Target: PAAR domain-containing protein from Gammaproteobacteria.

Target sequence: MSNKAVIRLNDTMDHGGKVITAIDGYVYQGIPVAGKGDLVVCPKCEDTFPIVEGSESLKYQGRQITLEGMCTACGAKLITSQKKLLA

Starting minibinder: GEEEELEKKAKKEWAKLMDMVNKELKGEADEDDVKEAEDLAGKGELMAAGNKVIQILKKVKNEKAQDKLMPTIMKFMDIVAELEEVKASN

Predicted starting complex, target first:
Amino acid sequence: MSNKAVIRLNDTMDHGGKVITAIDGYVYQGIPVAGKGDLVVCPKCEDTFPIVEGSESLKYQGRQITLEGMCTACGAKLITSQKKLLA
Amino acid sequence: GEEEELEKKAKKEWAKLMDMVNKELKGEADEDDVKEAEDLAGKGELMAAGNKVIQILKKVKNEKAQDKLMPTIMKFMDIVAELEEVKASN
């Protein structure tokens, strides 16, 4: 499948934890969308880490939009909370 | 009711979005892709239509157009998501 769901603030990861920063002003259903460089808190790794992946083809204000299954610096894979907005 | 109001909002936002697509992506967007998006919207497949516009933006890779169009795309997708929830609860 070429289209994947967009990641937002408070989405979780396969390590547990959640996305804690997001792109200001880029909101879907009341929750801001996350991009490469946004931070996650990871209880397994006991620290905060940046999201290290984003779309090469879809950006907003210079920020690559992050999609389900993309990774953080601690190796966690992001899990989307919505399946309607795809990129 | 609520469903009819959301349908009106969706149609209005879609018209605005496609006007922007035609202006911002003139000569860049694949005309067949644009026709597909319009056909999806005409069939009432609004979520698919909005996601098709996102795919058009990804294919063109025009960052200026992406910045200009994304707020309208997101507003449209918000309205459509609410409409789908209302329809599912009826």
């Amino acid at each position: 499948m070429s289209n994947k769901a967009v990641i937002r603030l408070n989405d979780t990861m396969d390590h547990g934890g959640k996305v804690i920063t997001a792109i200001d002003g880029y909101v879907y259903q009341g929750i801001p969308v996350a991009g490469k460089g946004d931070l996650v808190v990871c209880p397994k790794c006991e620290d905060t880490f940046p999201i290290v992946e984003g779309s090469e083809s879809l950006k907003y204000q210079g920020r690559q939009i992050t999609l389900e299954g993309m990774c953080t610096a601690c190796g966690a894979k992001l899990i989307t909370s919505q399946k309607k907005l795809l990129a | 009711g609520e469903e009819e109001e959301l349908e009106k909002k969706a149609k209005k936002e879609w018209a605005k979005l496609m006007d922007m697509v035609n202006k911002e992506l003139k000569g860049e967007a694949d005309e067949d892709d644009v026709k597909e998006a319009e056909d999806l919207a005409g069939k009432g497949e609004l979520m698919a239509a909005g996601n098709k516009v996102i795919q058009i933006l990804k294919k063109v890779k025009n960052e200026k157009a992406q910045d200009k169009l994304m707020p309208t795309i997101m507003k449209f997708m918000d309205i459509v998501a609410e409409l789908e929830e209302v329809k599912a609860s009826n």

All structures and outcomes here were predicted by computation, and none was tested experimentally.

## Trial 1

In silico, p.Lys58Arg with p.Glu84Lys sharply lowered predicted affinity. Binder Lys58, on helix 3, had rested against target Ser57, Leu58 and Ala87, while Glu84, on helix 4, had formed a salt bridge with target Lys84. The variant could not be placed reliably, so charge repulsion was only a possible explanation. The starting sequence remained the working design.

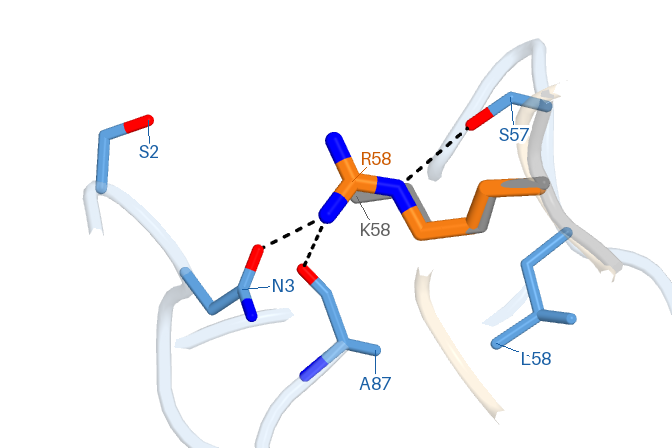
Mutation p.Lys58Arg, with the old side chain gray, the new one orange, and target residues including Ser57, Leu58 and Ala87 blue. Each close-up shows one of several predicted models, with close polar atoms joined by dashes; the text counts only contacts that most of the models share.

## Trial 2

Against the target, the variant carrying p.Met47Phe and p.Ile54Tyr was predicted to perform far worse than the working design. These helix 3 positions had touched target Lys84 and Ala87, respectively. The rings may have been too bulky, but no dependable complex emerged to show it. Neither was kept.

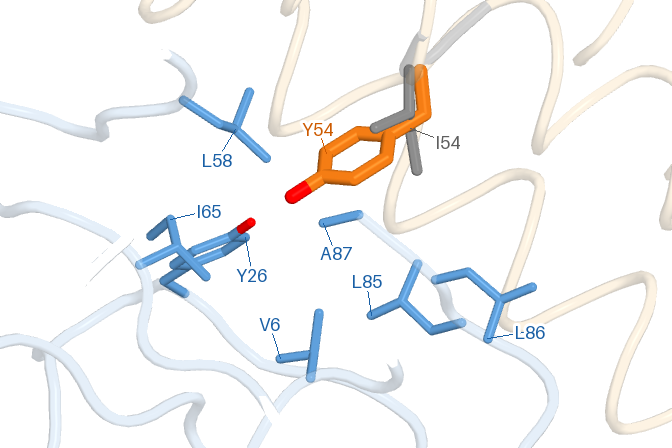
Mutation p.Ile54Tyr, overlaid on the earlier design's pose, with target Leu58, Leu85 and Ala87.

## Trial 3

Following p.Gln66Ile, the target was expected to be bound about as well as before. Binder Gln66, on helix 4, had hydrogen-bonded to the backbone of target Ser57 and Lys59 and leaned on Leu58. Isoleucine only grazed them, suggesting those bonds were dispensable. Gln66 stayed.

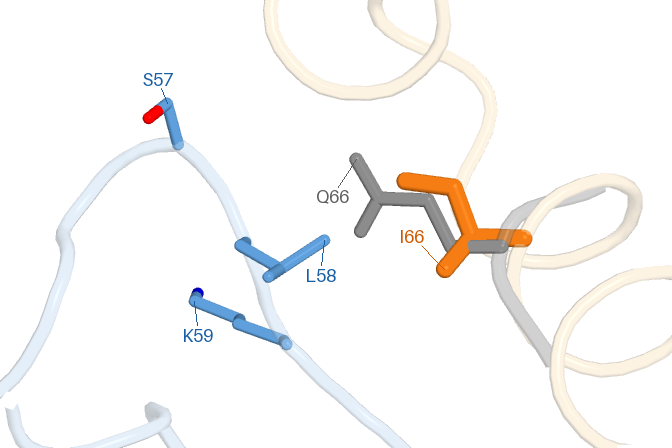
Mutation p.Gln66Ile with target Ser57, Leu58 and Lys59.

## Trial 4

When p.Gln66Met was modeled, the complex was destabilized. Methionine lay against target Leu58 and Lys59 without hydrogen bonds, and Leu58 gained contact with binder Ile54 while losing binder Met70. Since isoleucine had also lacked the bonds, this rearrangement seemed the likelier cost. The mutation was dropped.

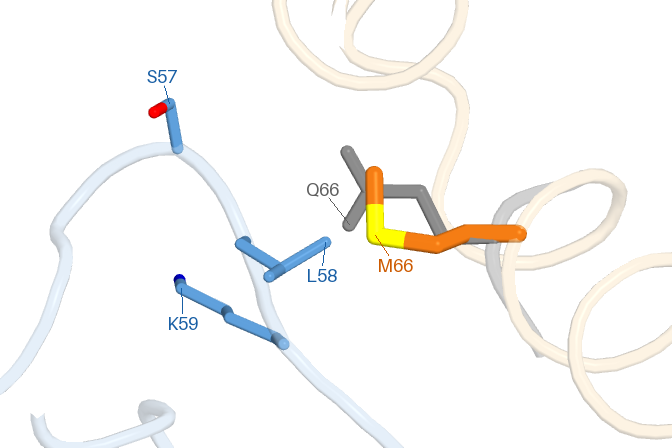
Mutation p.Gln66Met with target Ser57, Leu58 and Lys59.

## Trial 5

In silico, p.Gln55Tyr with p.Asp67Ser greatly reduced predicted affinity. On helix 3, Tyr55 lost glutamine's hydrogen bond to target Asn3 and found no lasting partner. On helix 4, the shorter Ser67 still bonded to the backbone of target Gln61 but no longer packed against that residue. Either loss could have mattered, and both mutations were discarded.

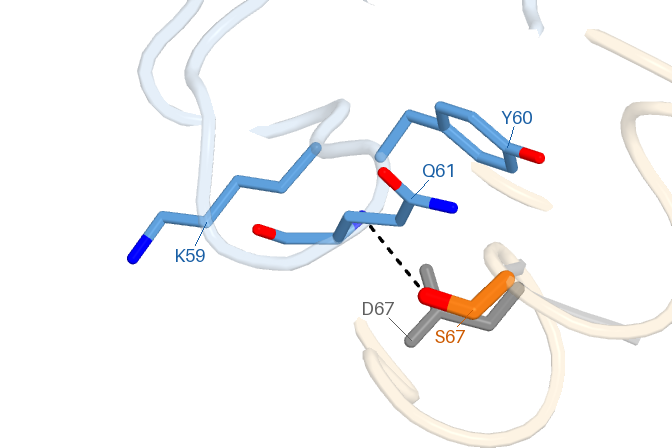
Mutation p.Asp67Ser with target Lys59, Tyr60 and Gln61.

## Trial 6

Against the target, the p.Met47Val variant was predicted to perform far better than the working design. Valine, like methionine, touched target Lys84 from helix 3. Elsewhere, binder Asp67, Met74 and Met77 gained contacts with target Tyr60, Val27 and Lys84, respectively, although binder Met70 left Tyr60 and binder Asp78 lost hydrogen bonds to target Gln29. The smaller side chain may have let helix 4 settle more favorably. This became the working design.

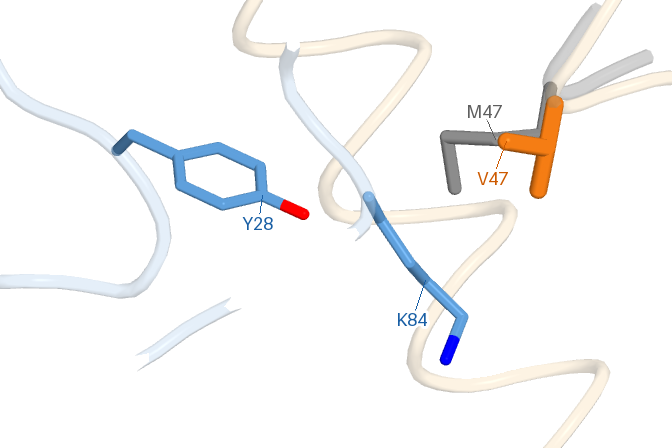
Mutation p.Met47Val with target Tyr28 and Lys84.

## Trial 7

Following p.Asn51Phe, the target was expected to be bound far more weakly. Binder Asn51, on helix 3, had hydrogen-bonded to the backbone of target Lys84 and Leu86. Phenylalanine touched Leu86 but could not form those bonds. Binder Val47 and Met77 also parted from Lys84, suggesting that the ring displaced neighboring contacts. Asn51 was retained.

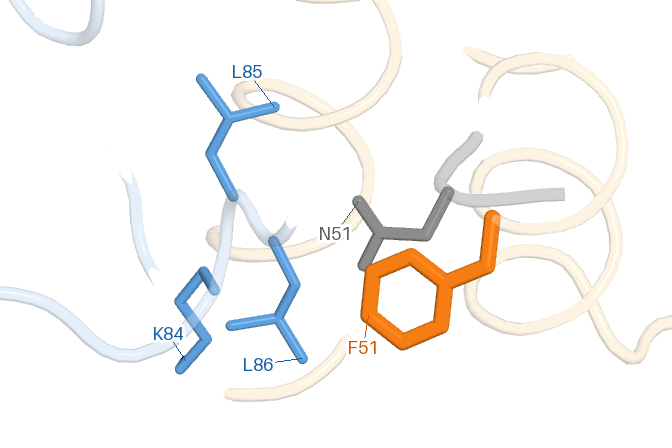
Mutation p.Asn51Phe with target Lys84, Leu85 and Leu86.

## Trial 8

When p.Met77Phe was modeled, the complex was strongly destabilized. This helix 4 position met target Tyr28, Lys84 and Leu85 with either side chain, so the contacts did not explain the result. A rigid ring may have fitted less well than flexible methionine, which stayed.

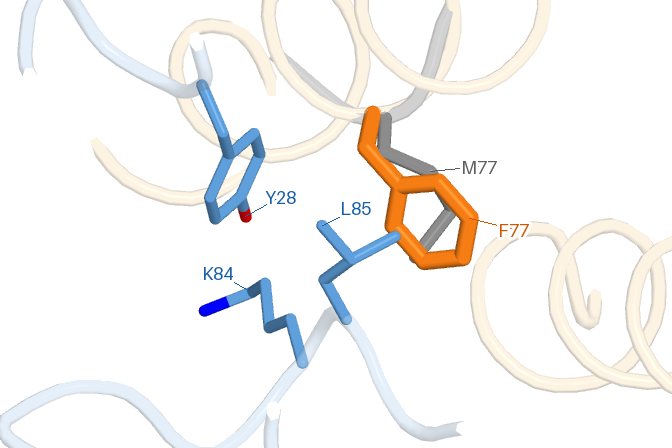
Mutation p.Met77Phe with target Tyr28, Lys84 and Leu85.

## Trial 9

In silico, p.Lys58Arg with p.Met74Val lowered predicted affinity steeply. Arginine preserved lysine's contacts and added a hydrogen bond to target Ser57. On helix 4, Met74 had spanned target Tyr26, Val27, Tyr28 and Leu85, whereas valine reached only the tyrosines. Lost hydrophobic packing was a plausible cause, though Arg58 was never tried alone. Neither was kept.

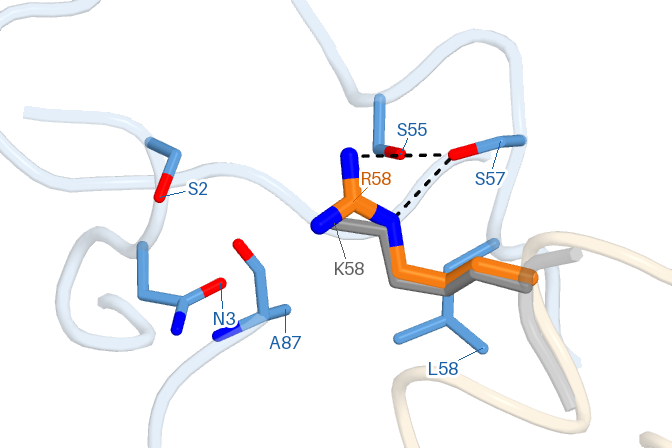
Mutation p.Lys58Arg with target Ser57, Leu58 and Ala87.

## Trial 10

Against the target, the variant with p.Glu13Lys and p.Asp78Thr was predicted to outperform the working design. Binder position 13, on helix 1, made no persistent target contact before or after. On helix 4, Thr78 touched target Gln29 as aspartate had and added a hydrogen bond to its backbone. A small, neutral hydroxyl side chain may have suited that loop, but the two mutations' effects were not separated. Both entered the working design.

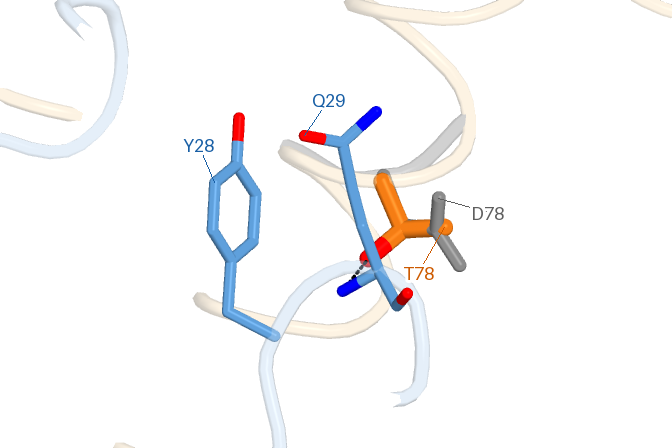
Mutation p.Asp78Thr with target Tyr28 and Gln29.

## Trial 11

Following p.Ile54Leu, much weaker binding was predicted. The helix 3 side chain switched from target Ala87 to Leu58, and target Lys84 lost both its packing with binder Met77 and its salt bridge with binder Glu84. As the two side chains are isomers, branching appeared to matter here. Ile54 stayed.

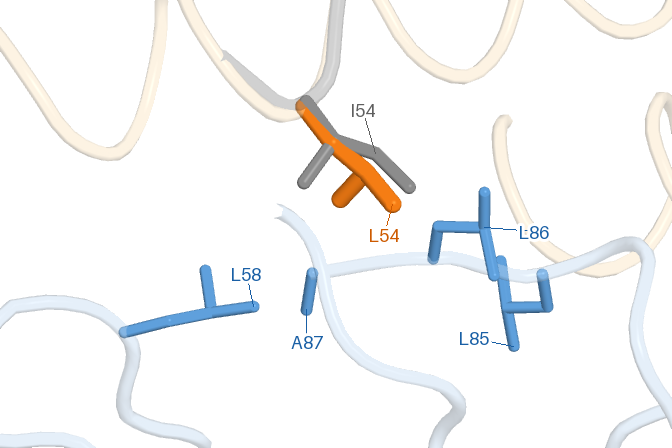
Mutation p.Ile54Leu with target Leu58, Leu85, Leu86 and Ala87.

## Trial 12

When p.Ala81Val was modeled, the stability of the complex was essentially unaffected. Alanine on helix 4 had only skimmed target Tyr28, Gln29 and Lys84. Valine packed against Lys84 while binder Glu84 ceased to, perhaps an even exchange. It was not carried forward.

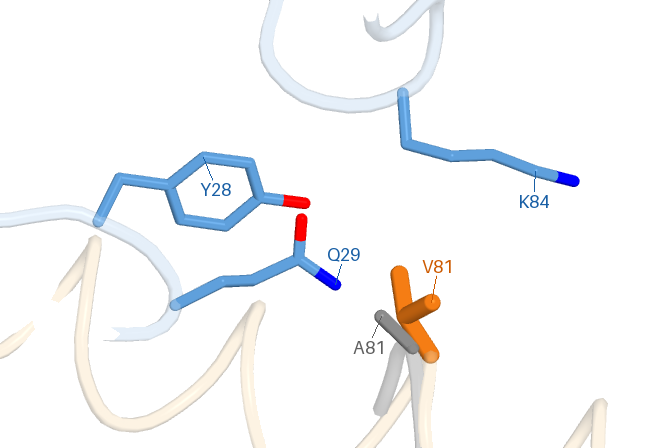
Mutation p.Ala81Val with target Tyr28, Gln29 and Lys84.

## Trial 13

In silico, p.Glu63Trp left predicted affinity about the same. This helix 4 position traded a salt bridge with target Lys59 for packing against Ser57 and Lys59. The broad ring may have compensated for the lost charge pair. Glu63 was retained.

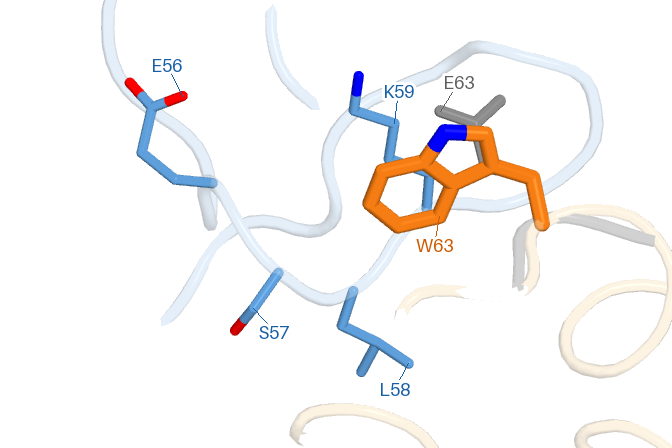
Mutation p.Glu63Trp with target Glu56, Ser57, Leu58 and Lys59.

## Trial 14

Against the target, the p.Gln55Lys variant was predicted to perform on par with the working design. Lysine merely brushed target Asn3, to which glutamine had hydrogen-bonded. That bond therefore seemed unlikely to explain trial 5 by itself. The working design was unchanged.

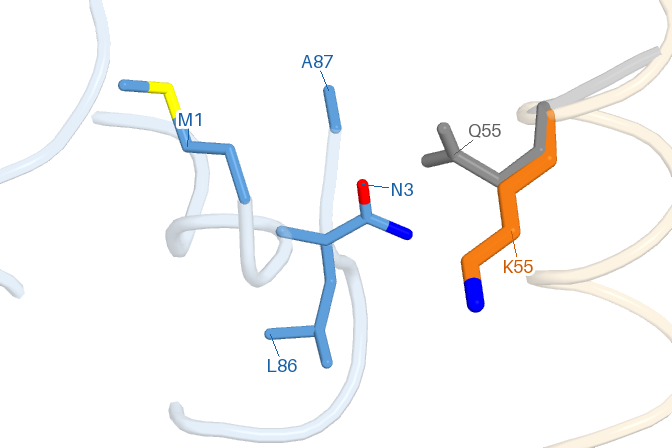
Mutation p.Gln55Lys with target Met1, Asn3, Leu86 and Ala87.

## Trial 15

Following p.Asn51Tyr and p.Ala81Arg, the target was expected to be bound far less well. Tyr51 preserved the backbone bonds to target Lys84 and Leu86, yet binder Val47 lost its packing against Lys84, as did binder Ile54 and Lys58 against target Ala87. Arg81 bonded to the Lys84 backbone but brought like charges together. Crowding, repulsion or both may have been responsible, and the pair was dropped.

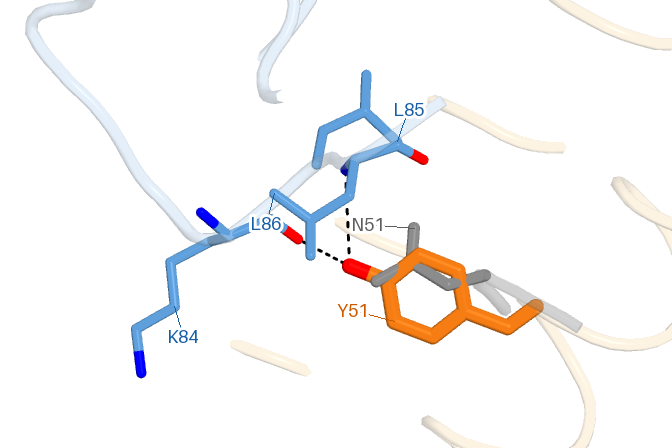
Mutation p.Asn51Tyr with target Lys84, Leu85 and Leu86.

## Trial 16

When p.Asn51Met and p.Met74Phe were modeled, the complex was greatly destabilized. Phe74 kept methionine's partners and added target Val33, while Met51 touched target Leu86 without asparagine's backbone bonds. As with every larger residue at position 51, binder Val47 separated from target Lys84. This hinted at crowding, although Phe74 may have contributed. Neither was kept.

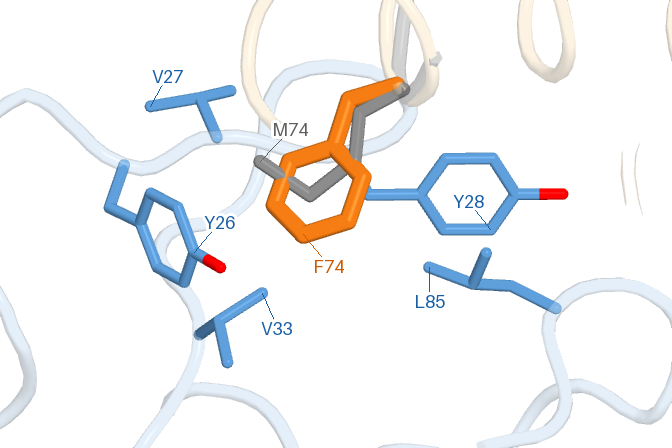
Mutation p.Met74Phe with target Tyr26, Val27, Tyr28, Val33 and Leu85.

## Trial 17

In silico, p.Asp67Glu with p.Glu84Arg lowered predicted affinity. The longer Glu67 still touched target Tyr60 but bonded to the side chain of Gln61 instead of its backbone. Arg84 replaced the salt bridge to target Lys84 with a presumably repulsive pairing. Their contributions could not be separated, and both were discarded.

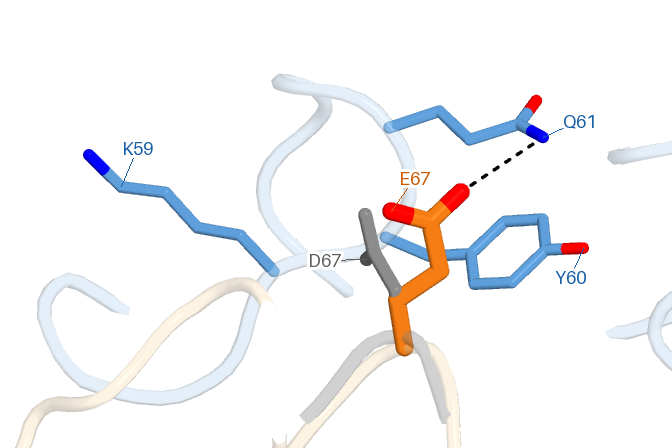
Mutation p.Asp67Glu with target Lys59, Tyr60 and Gln61.

## Resulting design

The best design carried p.Glu13Lys, p.Met47Val and p.Asp78Thr. It was predicted to bind far better than the start, with a confidently modeled interface.

Final sequence: GEEEELEKKAKKKWAKLMDMVNKELKGEADEDDVKEAEDLAGKGELVAAGNKVIQILKKVKNEKAQDKLMPTIMKFMTIVAELEEVKASN

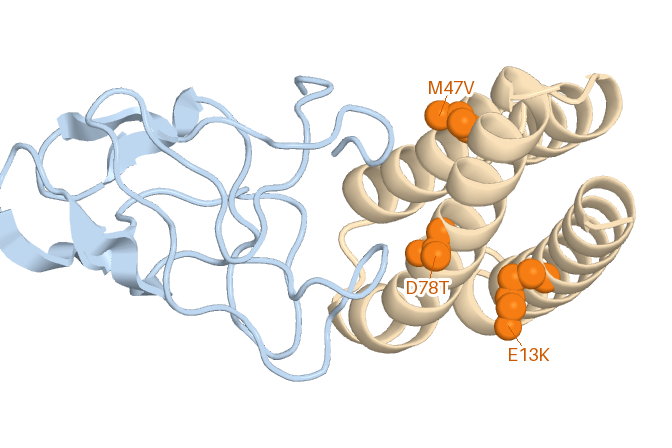
The final complex, with the target pale blue, the binder pale orange, and side chains that differ from the start as orange spheres.

## What the predictions favored

On binder helix 3, the predictions favored a close fit to the target's C-terminal residues: compact valine at 47 against Lys84, asparagine at 51 bonding to the Lys84 and Leu86 backbone, and isoleucine at 54 and lysine at 58 against Ala87.

On helix 4, they favored flexible hydrophobic side chains, with methionines at 70, 74 and 77 covering target Tyr26, Tyr28, Leu58 and Leu85. Paired mutations gave less direct support to binder Asp67 and Thr78 as partners for the target backbone, and to acidic Glu84 opposite target Lys84. Binder positions 55, 63, 66 and 81 each tolerated a substitution without gain.

The binder changes to avoid were larger residues at 51, leucine at 54, methionine at 66 and phenylalanine at 77. With less certainty, the predictions also argued against shortening Met74 or placing positive charge beside target Lys84.